# Shaping a nanobody against ribosomal protein eS24

An asparagine sat in the middle of the site, on a strand just before a short helix bearing a glutamate and two leucines. It belonged to the target, small ribosomal subunit protein eS24 from Methanocorpusculaceae. All structures and outcomes described here are computed predictions, unverified by experiment.

Target sequence: MEIKITSNTRNELLSRNELAFTASYDGATPARSDIGAKIAAMQNTPVENLILSPLKGRFGTRAVTGVARIYDTPEALKATEREFLIARGQPKAEKEE

Starting nanobody: ELQLVESGGGLVQAGGSLTVSCAASGFTIRNYAMGWSRQAPGKERELVAMITSGGRTKYADTVEGRFTISRDNAKNTLYLQMNSLKPEDTAMYYCVASGIREIGGFPVSELYWGQGTQVTVSG

The two are predicted to dock like this:
């Protein structure tokens, strides 16, 4: 699995960085957790500071795109993402494709 | 066009109180995370207070217990009530909103800033 970070935007109001990315793969679609863990490792941050947007697949390709939101602290993530999760319906038990 | 216009700054004595306001136009503040940031001469900008679209608030440690962020959605206006002011609170105070812009088909943040209002605490 190859991850390309296409942009990185700082939101100081929400204490986070927002990374647009493309994940390219050869075999089966990677799990969201595998994508998140790889981005966290690339950014040298704990996975508990990172939340993924819903992922978008491109029909006819082995790639998904999305946005990783990386918070300065787990507390900032919990304060902000719980609110968005309630309002937006975060990813469920089923893995994203 | 999005605009944020701060007002209510001024000179106040230490221990005093002041309310600064941020009138928003071109968008509905209810749908945005908003906040107040300040910059004193020679210092880096500091986020002082924020309020999410859902109403959760967060404060810098330096102002917690003294400052209160609030908004009036009917007036589309954000407020910062500042109590027990200290000389170190002297700064330009900026209103900021976190909007969303789609770039390459993905929602990313875009921060919108006001012009600032000066708060000077003497004493």
């Amino acid at each position: 699995m190859e991850i390309k970070i296409t942009s990185n935007t700082r939101n100081e109001l929400l204490s986070r960085n927002e990374l647009a990315f493309t994940a390219s793969y050869d075999g089966a679609t990677p799990a969201r957790s595998d994508i998140g863990a790889k981005i966290a490792a690339m950014q040298n941050t704990p996975v508990e500071n990172l939340i993924l947007s819903p992922l978008k697949g491109r029909f006819g390709t082995r790639a998904v795109t999305g946005v990783a939101r990386i918070y300065d602290t787990p507390e900032a993530l919990k304060a902000t993402e719980r609110e968005f999760l309630i309002a937006r319906g975060q990813p469920k038990a089923e893995k994203e494709e | 066009e999005l605009q944020l216009v701060e007002s209510g700054g001024g000179l106040v004595q230490a221990g005093g109180s002041l309310t600064v306001s941020c009138a928003a136009s071109g968008f509905t503040i209810r749908n945005y995370a908003m906040g107040w940031s300040r910059q004193a001469p020679g210092k880096e900008r500091e986020l002082v207070a924020m309020i999410t679209s859902g109403g959760r608030t967060k404060y810098a440690d330096t102002v917690e217990g003294r400052f209160t962020i609030s908004r009036d959605n009917a007036k589309n206006t954000l407020y910062l009530q500042m109590n027990s002011l200290k000389p170190e609170d002297t700064a330009m105070y900026y209103c900021v909103a976190s909007g969303i812009r789609e770039i390459g088909g993905f929602p990313v943040s875009e921060l919108y800033w006001g012009q600032g209002t000066q708060v000077t605490v003497s004493g």

Numbering is sequential along each chain, with no antibody scheme. At the start, that asparagine, target N11, met S98, S109 and L111 of the binder's CDR3 loop. Binder L47 and V96 rested against target L13, while binder R45 formed a salt bridge with target E12. Each design was built on the best so far, the incumbent, and compared with it.

## 1. S98D and L111D

Binder S98 hydrogen-bonded to target N11, and binder L111 packed against it. The short version for S98D with L111D: likely far worse binding. No reliable pose emerged. Added negative charge near target E12 may have been responsible, but the effects of the substitutions could not be separated here.

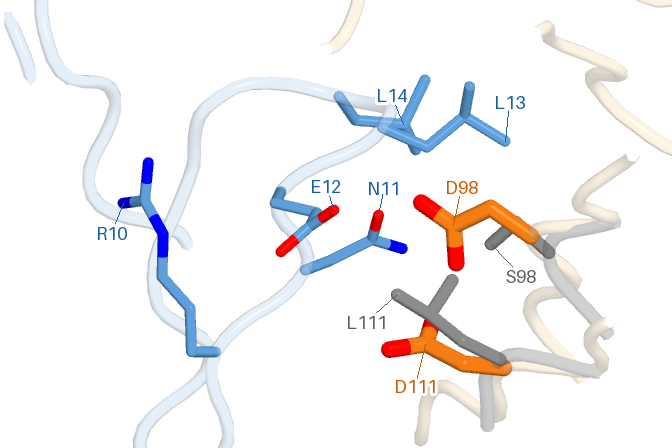
S98D and L111D laid onto the earlier pose, with old side chains in gray, new ones in orange and target residues R10 to L14 in blue. Throughout, dashed lines are the polar contacts of just the one model drawn; the text goes by what most predictions agree on, which may be fewer bonds.

## 2. E102R and I103V

Neither E102 nor I103, both in CDR3, touched the target consistently. E102R with I103V was worth a look, because it improved predicted binding, and the pair entered the incumbent. The new residues made no lasting contact either, so the contacts did not explain the gain, and neither substitution could claim it alone.

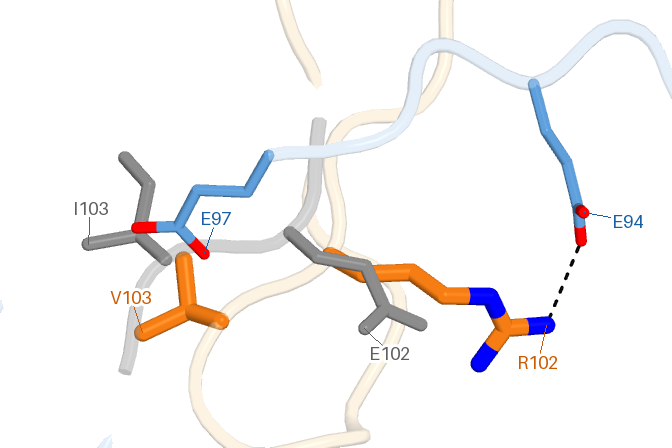
E102R and I103V, with target E94 and E97.

## 3. R101D

Binder R101, next door, also lacked a steady partner. The R101D variant showed poorer predicted binding and was dropped. The aspartate found no partner of its own. Binder G105 regained a backbone hydrogen bond to target K56, but binder R56 lost its contacts with target A79 and T80, suggesting that the charge reversal acted indirectly.

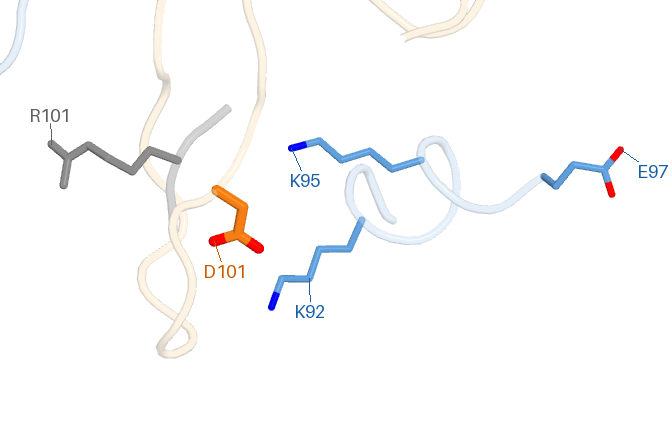
R101D, with target K92, K95 and E97.

## 4. T52R

In CDR2, T52 packed against target E83 and hydrogen-bonded to it. Under T52R, the interface was predicted to weaken, so threonine stayed. The arginine bonded to target T80 and lay against T80 and E96, while the pose shifted and binder R56 lost its links to target T80 and E83. The long side chain may have competed with the arginine already there.

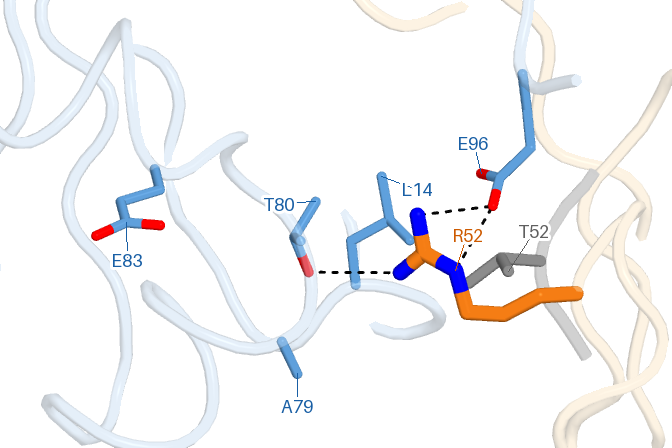
T52R, with target residues including T80, E83 and E96.

## 5. S109L

Binder S109 nestled against target N11 and hydrogen-bonded to N11 and E18, with a backbone bond to E18 as well. Against the incumbent, S109L likely lost on binding by a wide margin. The variant could not be placed with confidence. Leucine is bulkier and has no hydroxyl, which probably suited this polar spot poorly.

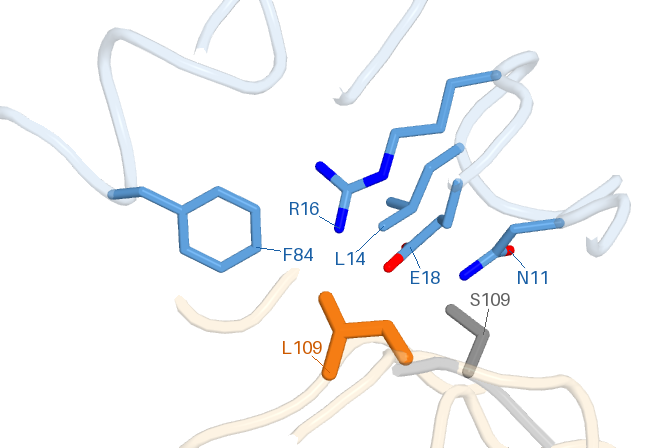
S109L, with target N11, L14, R16, E18 and F84.

## 6. S109G

Glycine removed the serine side chain that bridged target N11 and E18. There was reason to expect that S109G made binding much weaker, and it was discarded. No dependable pose was found. Since glycine adds no bulk, the missing hydroxyl was the likelier cause, perhaps along with a floppier loop.

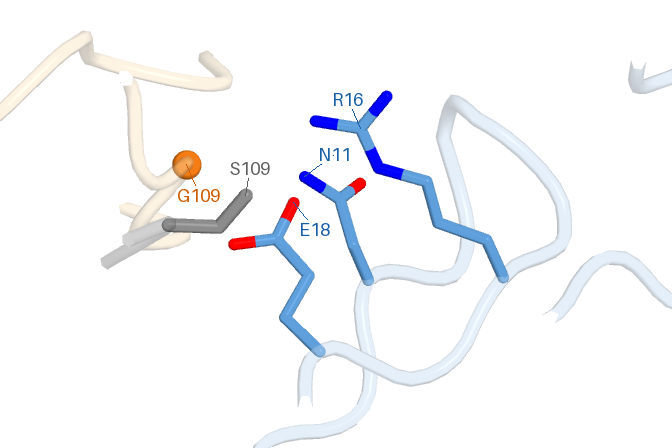
S109G, with target N11, R16 and E18.

## 7. S109H and L111V

Binder S109 and L111 both leaned on target N11, and the serine also held target E18. The short version for S109H with L111V: likely much worse binding. The placement was uncertain, and neither was kept. Histidine may have been too large and valine too short, although this design could not apportion the loss.

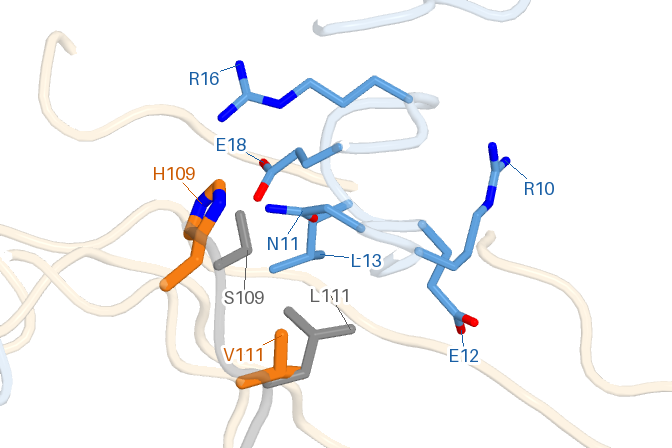
S109H and L111V laid onto the earlier pose, with target residues including N11 and E18.

## 8. L111S

Here serine replaced the binder leucine that lay against target N11. L111S was worth a look, because it severely impaired predicted binding without any accompanying change. The model settled on no clear pose, and leucine stayed. A small polar side chain probably could not supply the same packing surface.

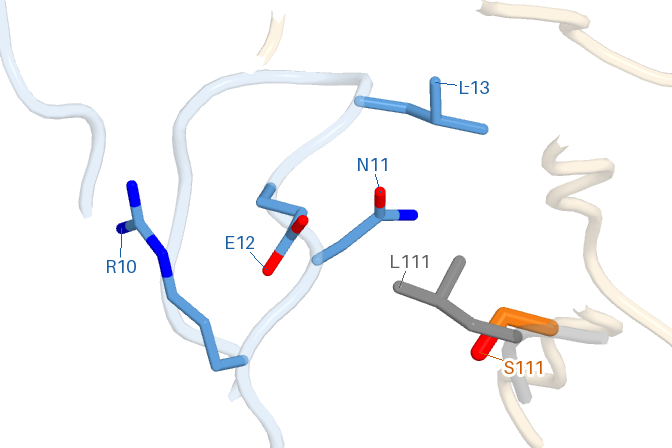
L111S laid onto the earlier pose, with target R10, N11, E12 and L13.

## 9. G99Y and S109N

Binder G99 had no regular contact, whereas S109 linked target N11 and E18. The variant with G99Y and S109N showed far poorer predicted binding and was set aside. It gave no trustworthy pose. Tyrosine could have distorted the loop, asparagine could have misplaced the hydrogen bonds, or both.

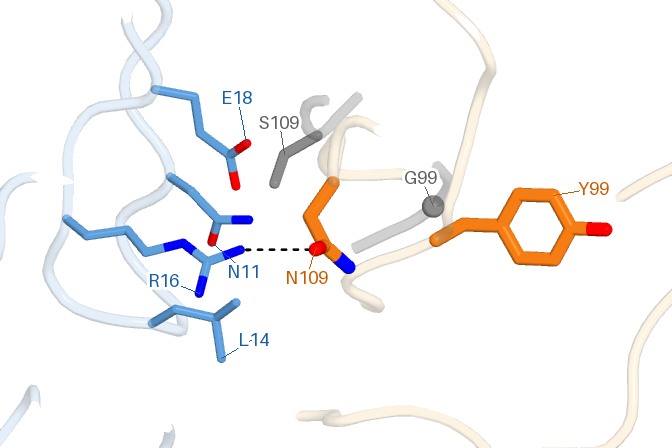
G99Y and S109N, with target N11, L14, R16 and E18.

## 10. G104Q

In CDR3, G104 only grazed target K56. Under G104Q, the modelled interface became stronger, and this design became the incumbent. Glutamine brushed target T6, F21, T22, K56 and T65. Meanwhile, binder R101 gained a hydrogen bond to target T9, and binder V103 settled against target A20. Replacing the flexible glycine may have steadied the loop along the target's strands.

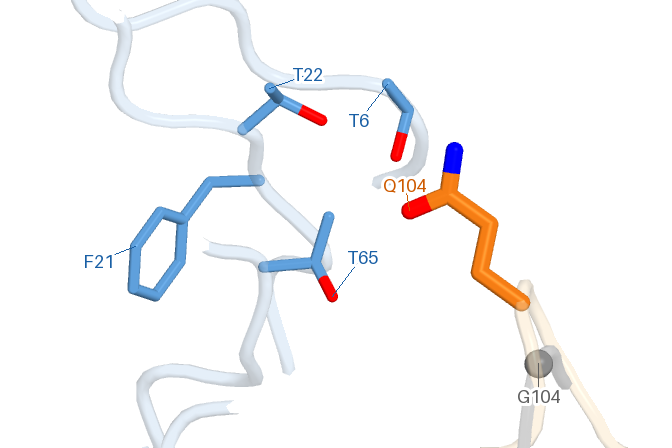
G104Q, with target T6, F21, T22 and T65.

## 11. I29V

I29, in CDR1, made no persistent contact with the target. Against the incumbent, I29V likely tied on binding, and it was not carried forward. Valine made no such contact either, so trimming a methyl group this far from the interface probably mattered little.

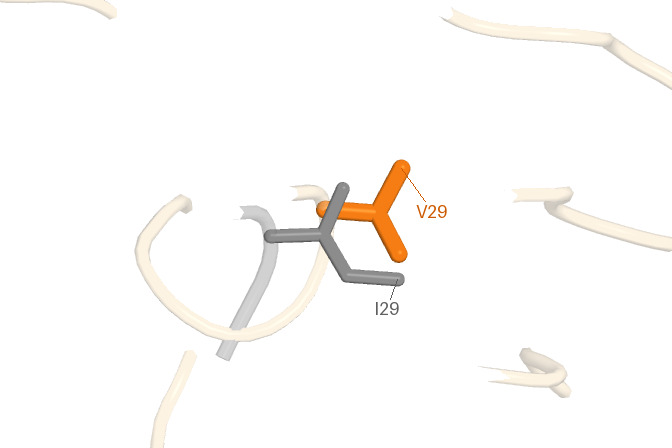
I29V, with no target residue near enough to draw.

## 12. Q104H and S109N

Binder Q104 lightly touched the target around T6 and T22, while S109 bonded to target N11 and E18. There was reason to expect that Q104H with S109N made binding far weaker, so the incumbent stood. No convincing pose appeared. Suspicion fell on S109N, shared with design 9, but it was never tested alone.

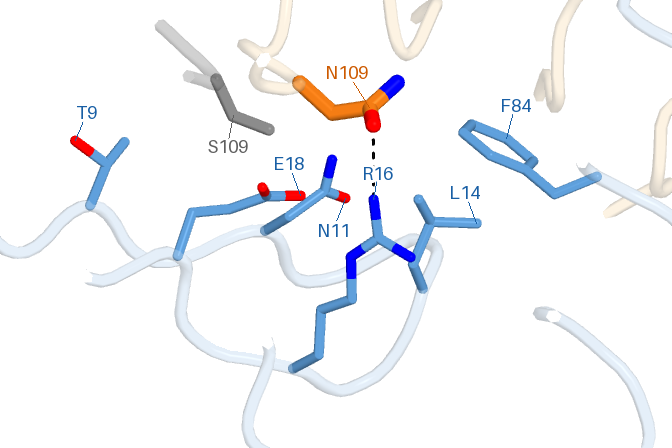
The S109N substitution, with target residues including N11, R16 and E18.

## 13. R56Y

In CDR2, R56 packed against target A79, hydrogen-bonded to T80 and formed a salt bridge with E83. The short version for R56Y: likely worse binding, so arginine was retained.

Tyrosine kept only the A79 contact, and the pose moved. Binder S53 gained hydrogen bonds to target E83, and binder S109 bonded to target R16. However, binder T52 and R101 lost their hydrogen bonds to target E83 and T9, and binder V103 left target A20. Losing the positive charge opposite E83 plausibly set off the rearrangement.

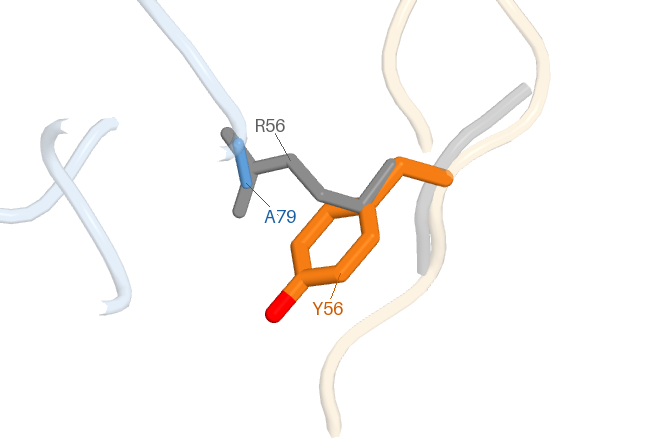
R56Y beside target A79, with the old binder laid onto the new pose.

## 14. A33L

A33, in CDR1, scarcely reached target L13 and L14. A33L was worth a look, because it improved computed binding, and it joined the incumbent. Leucine packed against both target leucines, probably filling a hydrophobic gap that alanine had left open. Binder Q104 also gained a hydrogen bond to target T6. Together these apparently outweighed the loss of binder T52's contacts with target E83 and binder R56's packing against target A79.

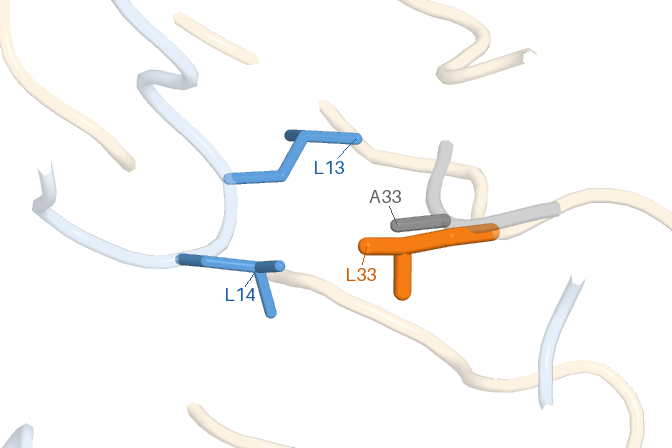
A33L, with target L13 and L14.

## 15. F106Y

In CDR3, F106 lay across target S53, K56, T65, G66 and V67. The F106Y variant showed essentially unchanged predicted binding, and phenylalanine stayed. Tyrosine preserved the packing and hydrogen-bonded to the target backbone at P54, K56 and T65, while binder Q104 lost its bond to target T6. The new bonds may only have repaid that loss and the cost of stripping water from the hydroxyl.

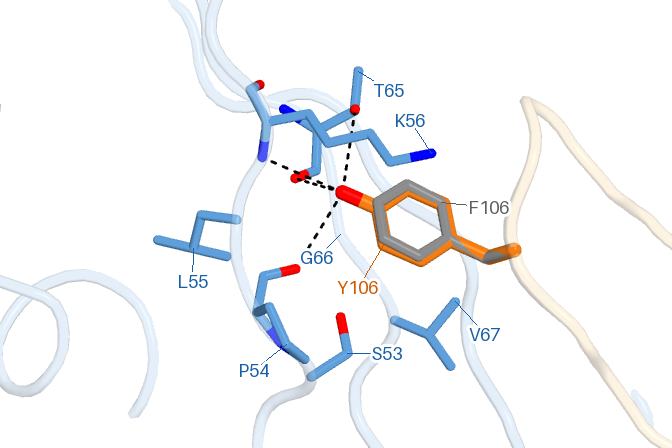
F106Y, with target S53 to K56 and T65 to V67.

## 16. I100V

Binder I100 had no stable partner on the target. Under I100V, the predicted interface became neither clearly stronger nor weaker, leaving the incumbent in place. Valine did touch target E94, but a small hydrophobic group against a charged residue near the chain's end probably offered little.

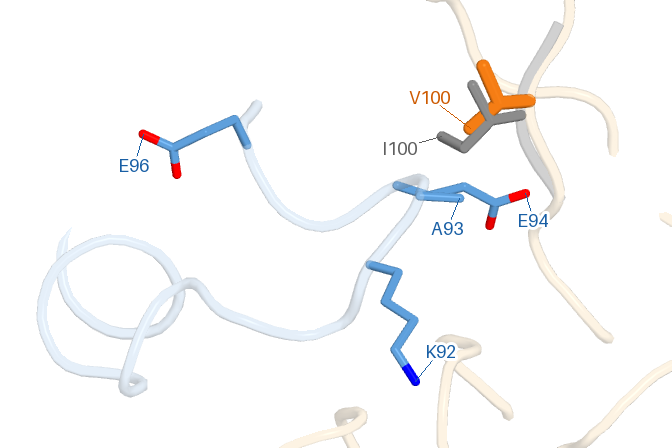
I100V, with target K92, A93, E94 and E96.

## 17. L111D

Binder L111, still packed against target N11, became aspartate, this time with S98 intact. Against the incumbent, L111D likely lost heavily on binding. Its pose was unresolved. As with serine, the loss of hydrophobic bulk was a plausible cause, perhaps compounded by repulsion from target E12. This substitution alone might have accounted for the result of design 1.

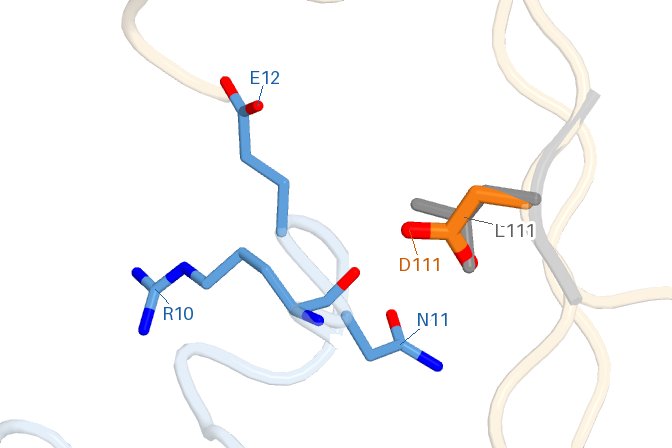
L111D laid onto the earlier pose, with target R10, N11 and E12.

## 18. S109D

Aspartate replaced the binder serine that hydrogen-bonded to target N11 and E18. There was reason to expect that S109D made binding much weaker, and it was rejected. Aspartate kept the N11 contacts and the backbone bond to E18, and even formed a salt bridge with target R16. But it lost the side-chain bond to E18 and pressed a negative charge against that glutamate. Trading a hydrogen-bond donor for repulsion probably cost more than the salt bridge returned.

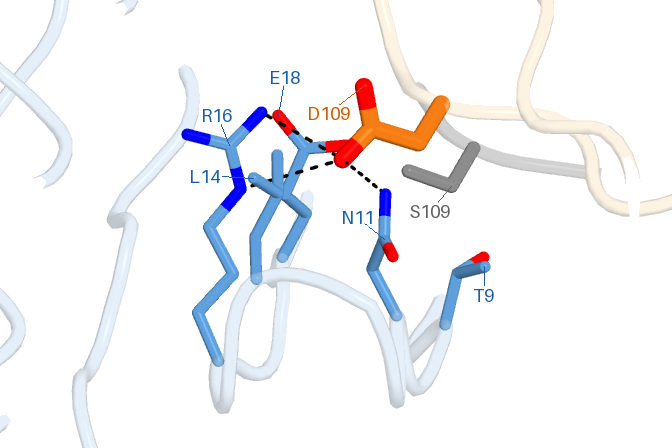
S109D, with target T9, N11, L14, R16 and E18.

## What this target wants from a binder

The best overall was design 14, which carried A33L, E102R, I103V and G104Q. Its predicted binding was far better than the start's, and its interface was modelled with moderate confidence.

Final sequence: ELQLVESGGGLVQAGGSLTVSCAASGFTIRNYLMGWSRQAPGKERELVAMITSGGRTKYADTVEGRFTISRDNAKNTLYLQMNSLKPEDTAMYYCVASGIRRVQGFPVSELYWGQGTQVTVSG

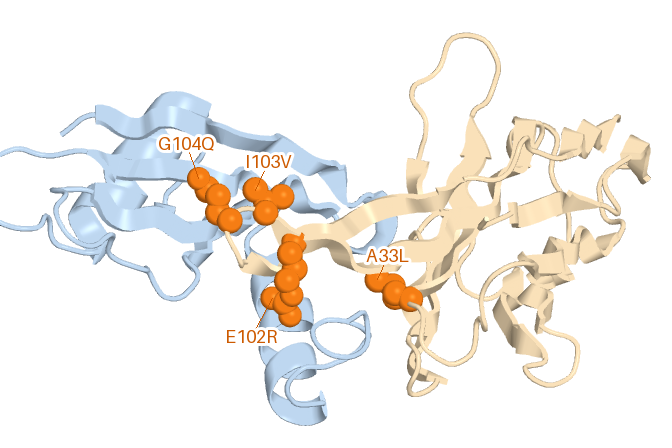
The whole final complex, with the target in pale blue, the binder in pale orange and side chains that differ from the start as orange spheres.

Above all, the predictions favored preserving the binder residues around target N11. Position 109 suited serine, a small, neutral hydrogen-bond donor that also reached target E18, and position 111 suited a full-sized leucine. Every design that altered either fared far worse. Binder S98 bonded to N11 too, though it was never changed alone.

Around that center, they favored hydrophobic cover for target L13 and L14, with binder L33 touching both and L47, M50 and V96 joining it on L13. Binder position 106 accepted either phenylalanine or tyrosine, and glutamine did better than glycine at 104. Arginine was preferred to tyrosine at 56, facing target E83, while binder R45 and W113 met target E12 but went untested. Binder R102 and V103 had support only as a pair.

The predictions argued against aspartate at binder positions 101, 109 and 111, arginine at 52, and either enlarging or removing the side chain at 109. They also cautioned against judging a substitution by its new contacts alone, since an added hydrogen bond or salt bridge did not always bring better predicted binding.